Side-chain swaps in a minibinder against a TonB C-terminal domain

The binder covered a surface made of a loop, a helix and neighbouring strands on a TonB C-terminal domain-containing protein from the Bacteroidota/Chlorobiota group. All structures and outcomes here were predicted by a model, and real binding may differ.

Target sequence: MAKSIFLLFFSFFLFSSAYSQDVLKSAEQMPEPVGGLKAFYDYISANLKYPEDAKAKKIEGRVHVTFIVEADGSLSNVQVSKGLGSGCDEEAIRLIKSAPKWSAGKQGGSPVRVEVTRPITFKL

Starting binder, 90 residues: SREIRRVAARIRRLLAELRRELEKKRPSKRETERIARRIRRAIRELREVLPRPRRGLAEQIARILDALLAQKDPAARDNAFEEIEMSLSL

Predicted complex (target, then binder):
């Protein structure tokens, strides 16, 4: 009796653990910046520091930053997935890492890991 | 999948219309609101055709649209437009 219950519990634990490590690209509730999207866009507008090299070369465009919002809302694997160069990629990463906290995505009421990509526009 | 692509294409067309209106020298508030209502209706349709695990996408797009309409900075608007386009590609 005890061994059978333990095996069922152990099997359930392993399944839940494997599922919770998956990274989703979409969920029933997507992760969001704490404070909302307007506050996030206002933060970017107020805090973006145009790199001097990019300004001198009149480089404009978008940097795409891809990262994982972890089940606890922390960010991991922050990378540029589409770059612009001339210091813009580094500035986009700085903005994402310095931004307000994120809320985790949810699936079936449970927090899940979600991969997100955010554009950062550089326009003179 | 077929229905999702059709609704997504309608949202993209309406977003292009919204961008054109906002880029005018004197954008009409009335016309902007009219286009926004059509987009919100299409987003509701998108939610109905999405599988349950992906329905958060429709809610996210709706929130991005609201944030977009609250922005006056063209770069912030472009961020929001691009984010919706990326969401529709998933």

The binder's helix 3 lay along the target's S26–E32 loop and reached the target helix bearing L37, K38 and Y41. Binder helix 4 ran from that helix onto the target strands carrying R62, H64 and T117–T121. Each candidate was made from, and compared with, the baseline, meaning the best design so far. Residues not marked as the target's belong to the binder.

(1) R55I replaced a helix 3 arginine that only grazed target E28. The candidate was superior by the score and became the baseline. I55 brushed target A27 and E28 just as lightly, so the contacts did not explain the gain.

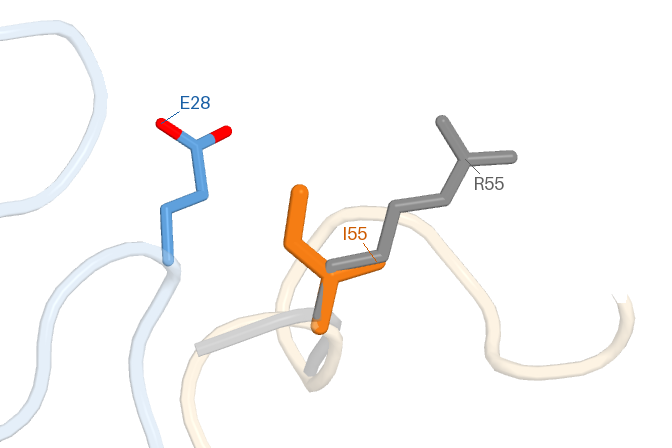
R55I near target E28, with the old side chain gray, the new one orange and the target blue. In every panel, a dashed line is a polar contact in that particular model; the text goes by what most predictions agree on, which may be fewer bonds.

(2) D73A/D78S removed two acids. D73, in the loop before helix 4, had hydrogen-bonded to target S45, while D78 had a salt bridge to target R62 and a hydrogen bond to target T121. By the score, the pair was far inferior. A73 made no lasting contact and S78 only hydrogen-bonded to target R62, so either loss could have been responsible.

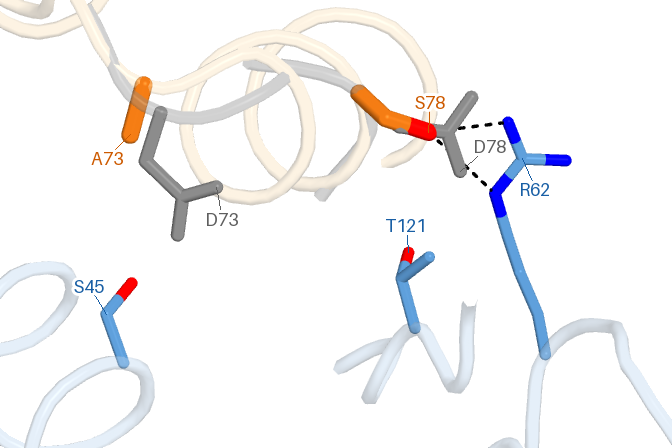
D73A/D78S with target S45, R62 and T121.

(3) N79Q/E82V altered helix 4. N79 had rested on target Y41 and hydrogen-bonded to the backbone and side chain of target T121; E82 had bridged to target R62 and hydrogen-bonded to target H64. This candidate was markedly inferior. Both new residues lay against target P119, and V82 still touched target R62, but packing apparently could not replace the polar bonds.

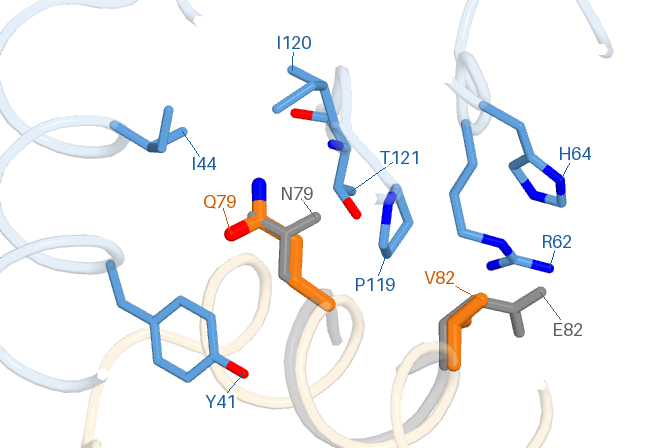
N79Q/E82V among target Y41, R62, H64, P119 and T121.

(4) D73G/E83Q changed the partner of target S45 and a helix 4 acid that bonded to target Y41 and R118. The score placed it far below the baseline. G73 had no stable contact, and Q83 held target R118 by a hydrogen bond in place of a salt bridge. The added flexibility of glycine may also have hurt.

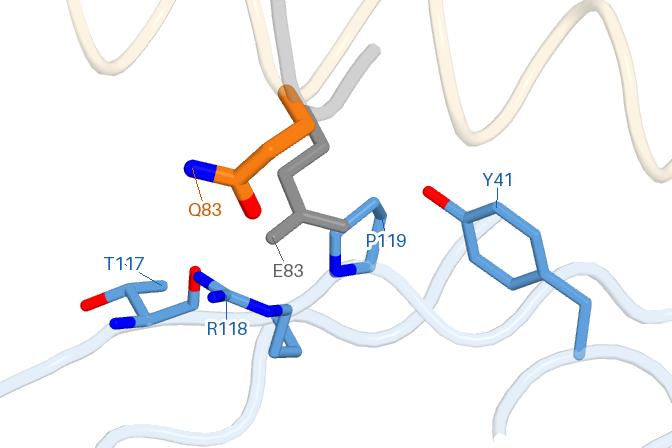
E83Q beside target Y41, R118 and P119.

(5) E83T/M86F changed the same acid and a methionine lying on target H64, T117 and P119. The result was superior and was carried forward. T83 lay against target R118, F86 against target T117, and Q60 gained a hydrogen bond to the backbone of target P31. The salt bridge at 83 was thus dispensable here, and a rigid ring may have suited the strand surface, though neither swap was isolated.

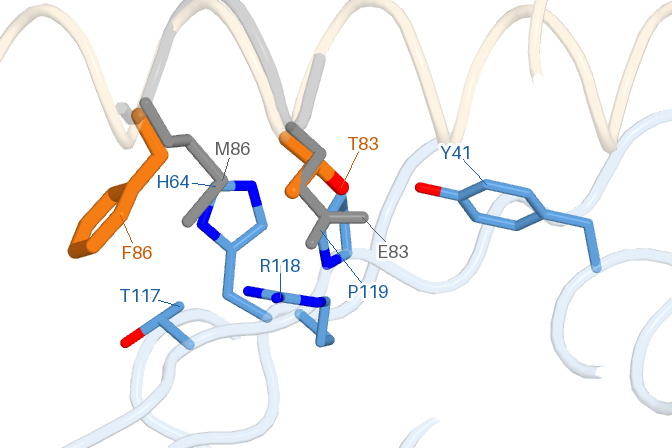
E83T/M86F with target Y41, H64, T117, R118 and P119.

(6) R54K/L57F changed two helix 3 residues: R54 skimmed target S26 and A27, and L57 sat on target S26 and M30. The candidate proved inferior. K54 remained peripheral and F57 kept leucine's partners, but R52 lost its salt bridge to target E28. The larger ring may have shifted the helix.

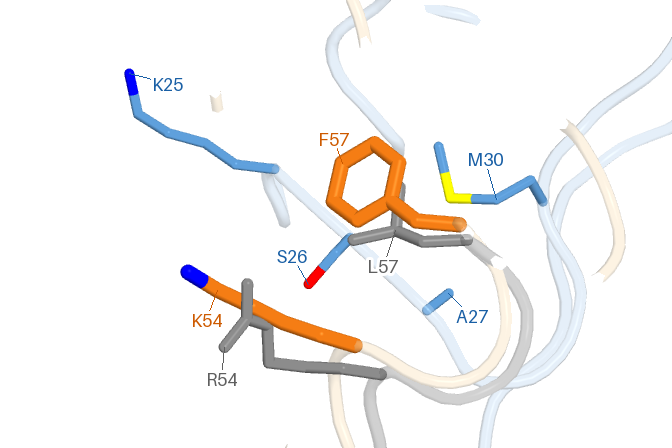
R54K/L57F near target S26, A27 and M30.

(7) E59D/Q71L swapped a helix 3 acid with no persistent contact and a loop glutamine that touched target Y41 and hydrogen-bonded to target D42. Superior by the score, it became the baseline. D59 only grazed target E28, whereas L71 nestled against target K38 and Y41, and I64 and A76 also met that tyrosine. A better hydrophobic cluster was a plausible, though unisolated, cause.

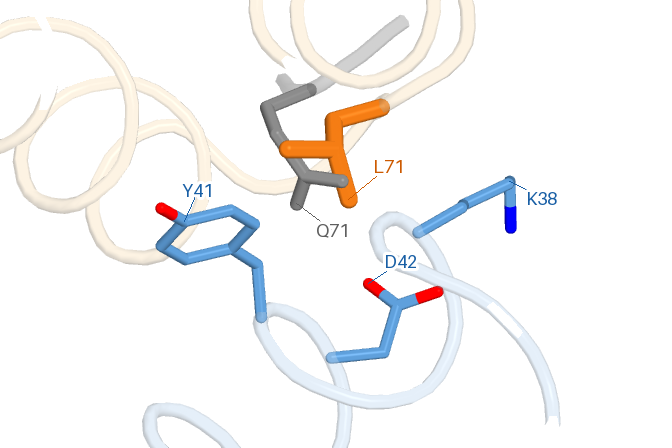
Q71L with target K38, Y41 and D42.

(8) R54F/D59Y put aromatic rings at two positions that just reached the target loop. The score was about level, and the baseline stayed. F54 leaned on target S26 and Y59 found no regular partner. Any gain in packing may have been offset by the loss of R52's salt bridge and of backbone bonds to target A27.

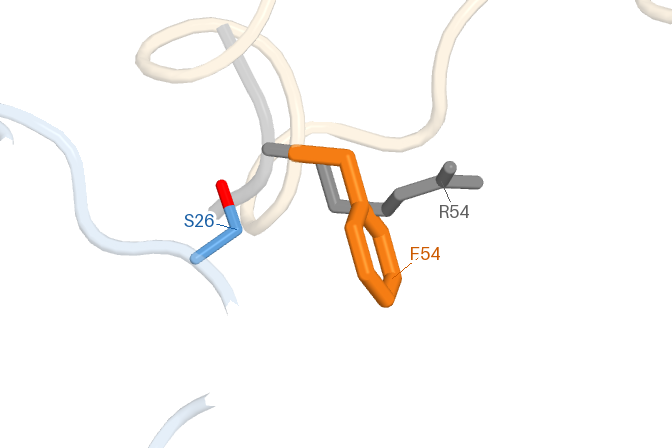
R54F beside target S26.

(9) D59R/F86M reversed a charge near target E28 and restored methionine where phenylalanine now covered target H64 and T117. This pair was inferior. R59 formed no lasting contact, while M86 reached target H64, T117 and P119. Methionine's wider reach did not rescue the pair, which was consistent with a preference for the ring, although R59 could have contributed.

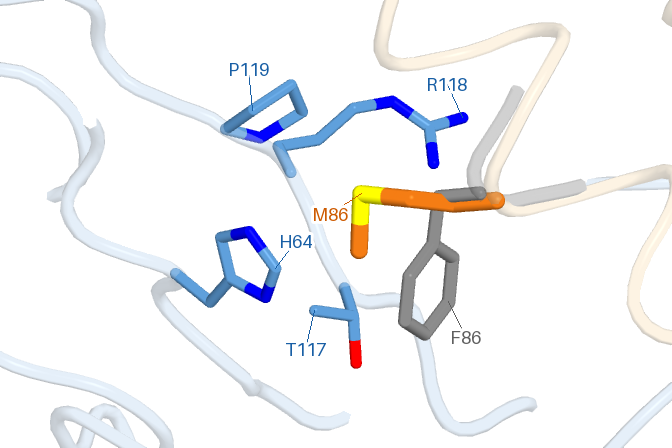
F86M with target H64, T117 and P119.

(10) L57W/A67F enlarged two helix 3 residues, one on target S26 and M30, the other on target L37 and K38. By the score, the candidate was greatly inferior. F67 additionally reached target Y41, but W57 made only glancing contacts, and Q60, I64 and A70 each lost an interaction. The bulk probably pushed the helix out of place.

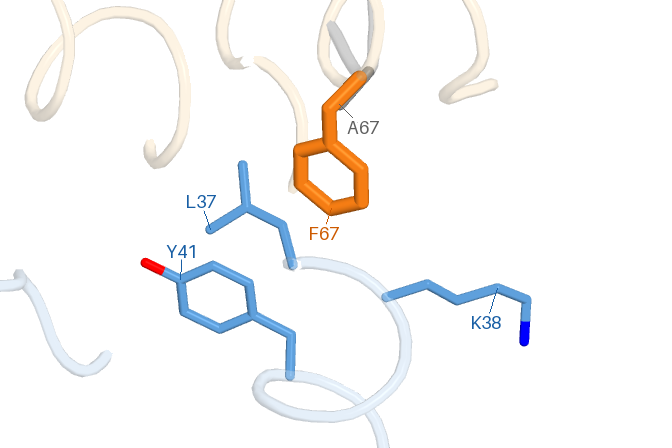
A67F with target L37, K38 and Y41, the old binder overlaid on the new pose.

(11) L71V/A75G trimmed the leucine on target K38 and Y41 and a helix 4 alanine that brushed target S45. The outcome was essentially unchanged, and neither swap was kept. V71 touched only target K38, but A67 now met target Y41, perhaps compensating.

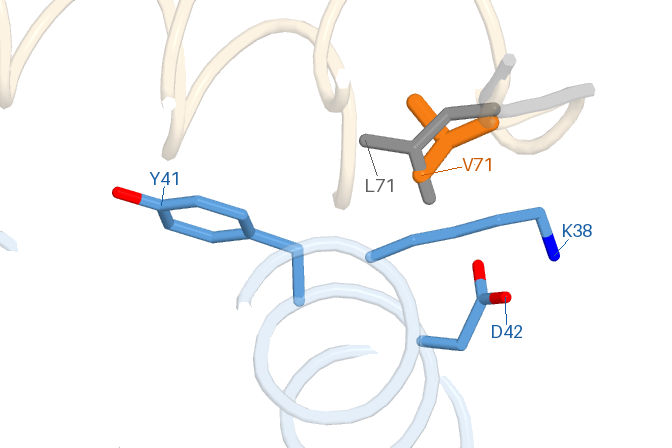
L71V with target K38, Y41 and D42.

(12) L71W placed tryptophan at the same site against target K38 and Y41. It was far inferior by the score. W71 lay on target L37 and K38, while I64 lost target Y41 and A67 lost target L37. The indole seemed too large for a site that accepted leucine or valine.

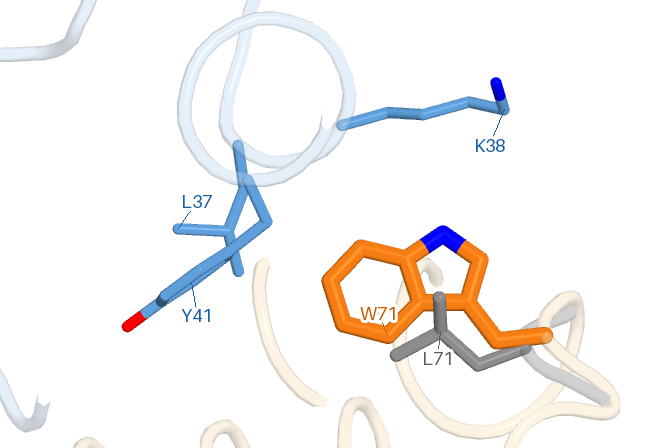
L71W with target L37, K38 and Y41, the old binder overlaid on the new pose.

(13) N79V replaced the asparagine that touched target Y41 and bonded twice to target T121. The score showed it to be inferior. V79 kept the tyrosine contact but could form neither hydrogen bond. Glutamine had also lost them, suggesting that both the amide and its short reach mattered.

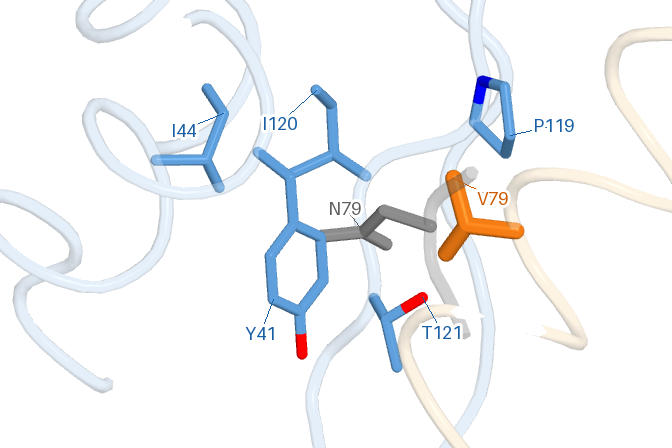
N79V between target Y41 and T121.

(14) G56E/E82K changed a helix 3 glycine, whose backbone bonded to target A27 and E28, and the acid paired with target R62. The candidate was much inferior. E56 touched target M30 but lost those backbone bonds, and K82 brought a positive charge beside target R62. Crowding at the loop, repulsion at the strand, or both were likely causes.

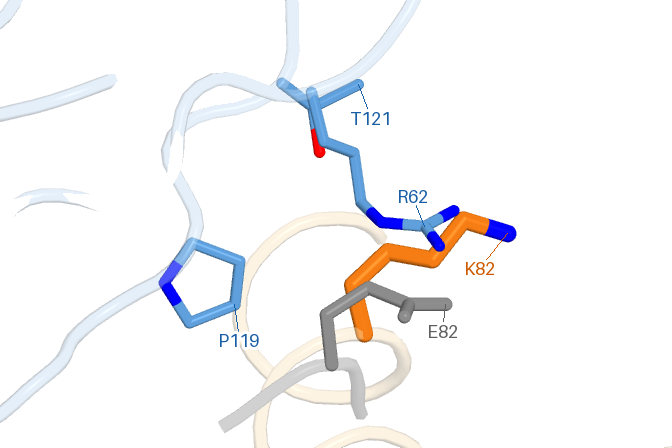
E82K with target R62, P119 and T121.

(15) I55T made a residue at the fringe of target A27 and E28 smaller and more polar. It scored about evenly with the baseline and was not adopted. T55 kept the same faint contacts, suggesting that isoleucine's hydrophobicity was not essential.

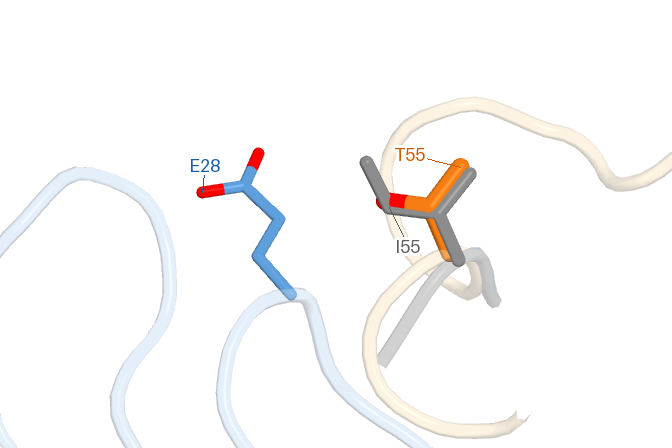
I55T near target E28.

(16) A76L/L90R changed a helix 4 alanine on target Y41 and the terminal leucine, which skimmed target K25. The pair came out inferior. L76 also reached target I44, and R90 gained a salt bridge to target E115 and hydrogen bonds to the backbones of target K25 and E115. However, Q60, I64 and A67 lost contacts, so the additions may have unseated helix 3.

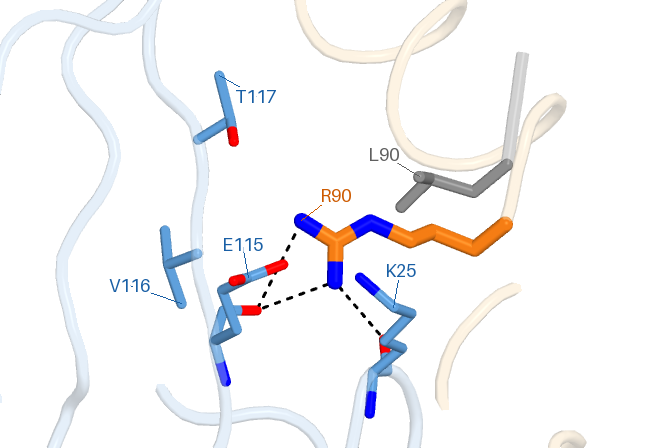
L90R with target K25 and E115.

(17) D59N neutralized the acid lying at the edge of target E28. The score barely moved, and D59 was retained. N59 made the same light contact, so this negative charge appeared unimportant.

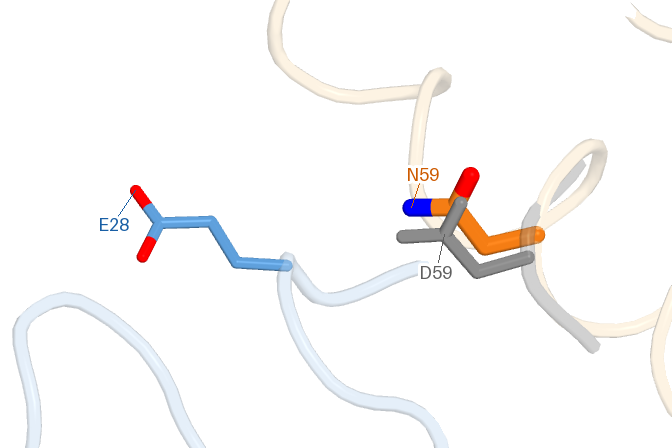
D59N near target E28.

(18) P53S replaced a helix 3 proline whose backbone hydrogen-bonded to that of target A27. The candidate was neither superior nor inferior, and the baseline stood. S53 made a backbone hydrogen bond to target S26 instead, apparently a fair exchange.

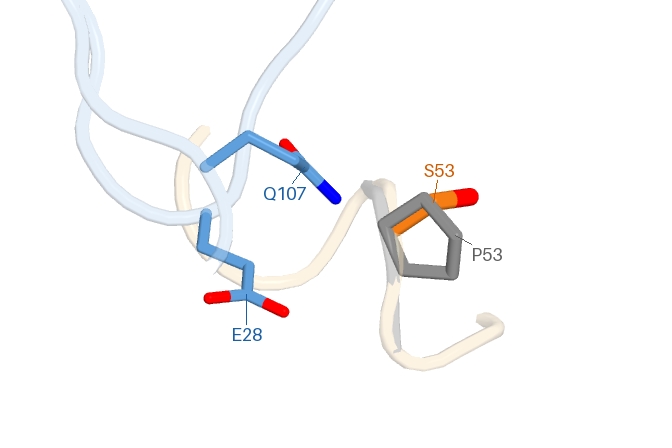
P53S with target E28 and Q107.

(19) L57K/A80G changed the leucine on target S26 and M30 and a helix 4 alanine on target Y41. By the score, it was far inferior. K57 kept its neighbours and bonded to the backbone of target K25, but G80 scarcely reached target Y41 and A76 lost it. A charge against methionine, or a helix loosened by glycine, could have been the cause.

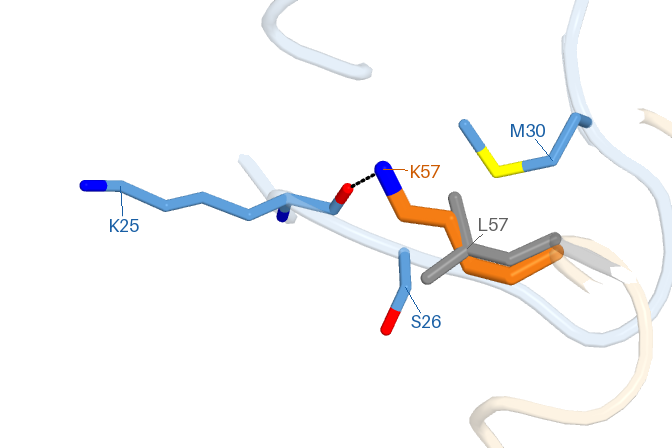
L57K with target K25, S26 and M30.

The best design overall was candidate 7, carrying R55I/E59D/Q71L/E83T/M86F. It was far superior to the start by the score, and its interface was predicted with confidence.

Final binder: SREIRRVAARIRRLLAELRRELEKKRPSKRETERIARRIRRAIRELREVLPRPRIGLADQIARILDALLALKDPAARDNAFETIEFSLSL

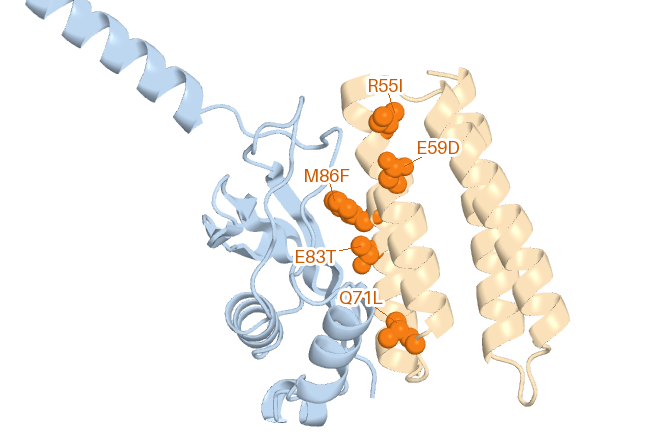
The final complex, with the target pale blue, the binder pale orange and the changed side chains as orange spheres.

The predictions favored a close nonpolar fit around target L37, K38 and Y41, supplied by I64, alanines at 67, 70, 76 and 80, and leucine or valine at 71. Along the target loop, they favored G56 for backbone bonding and leucine at 57 against target M30, with R52 and R63 pairing with target E28 and E32.

At the strands and the nearby helix end, the favored pattern was largely polar: N79 and D78 on target T121, E82 against target R62, and D73 on target S45. T83 and F86 together covered target R118, T117 and H64. Of the residues in this pattern, only N79 was tested alone.

Positions 53, 54, 55 and 59 tolerated some variation. The predictions disfavored tryptophan at 71 and valine at 79 and, on the evidence of paired swaps, aromatic bulk at 57 or 67, lysine facing target R62, and glycine at 73 or 80. New contacts were not expected to improve binding when existing ones along helix 3 were given up in return.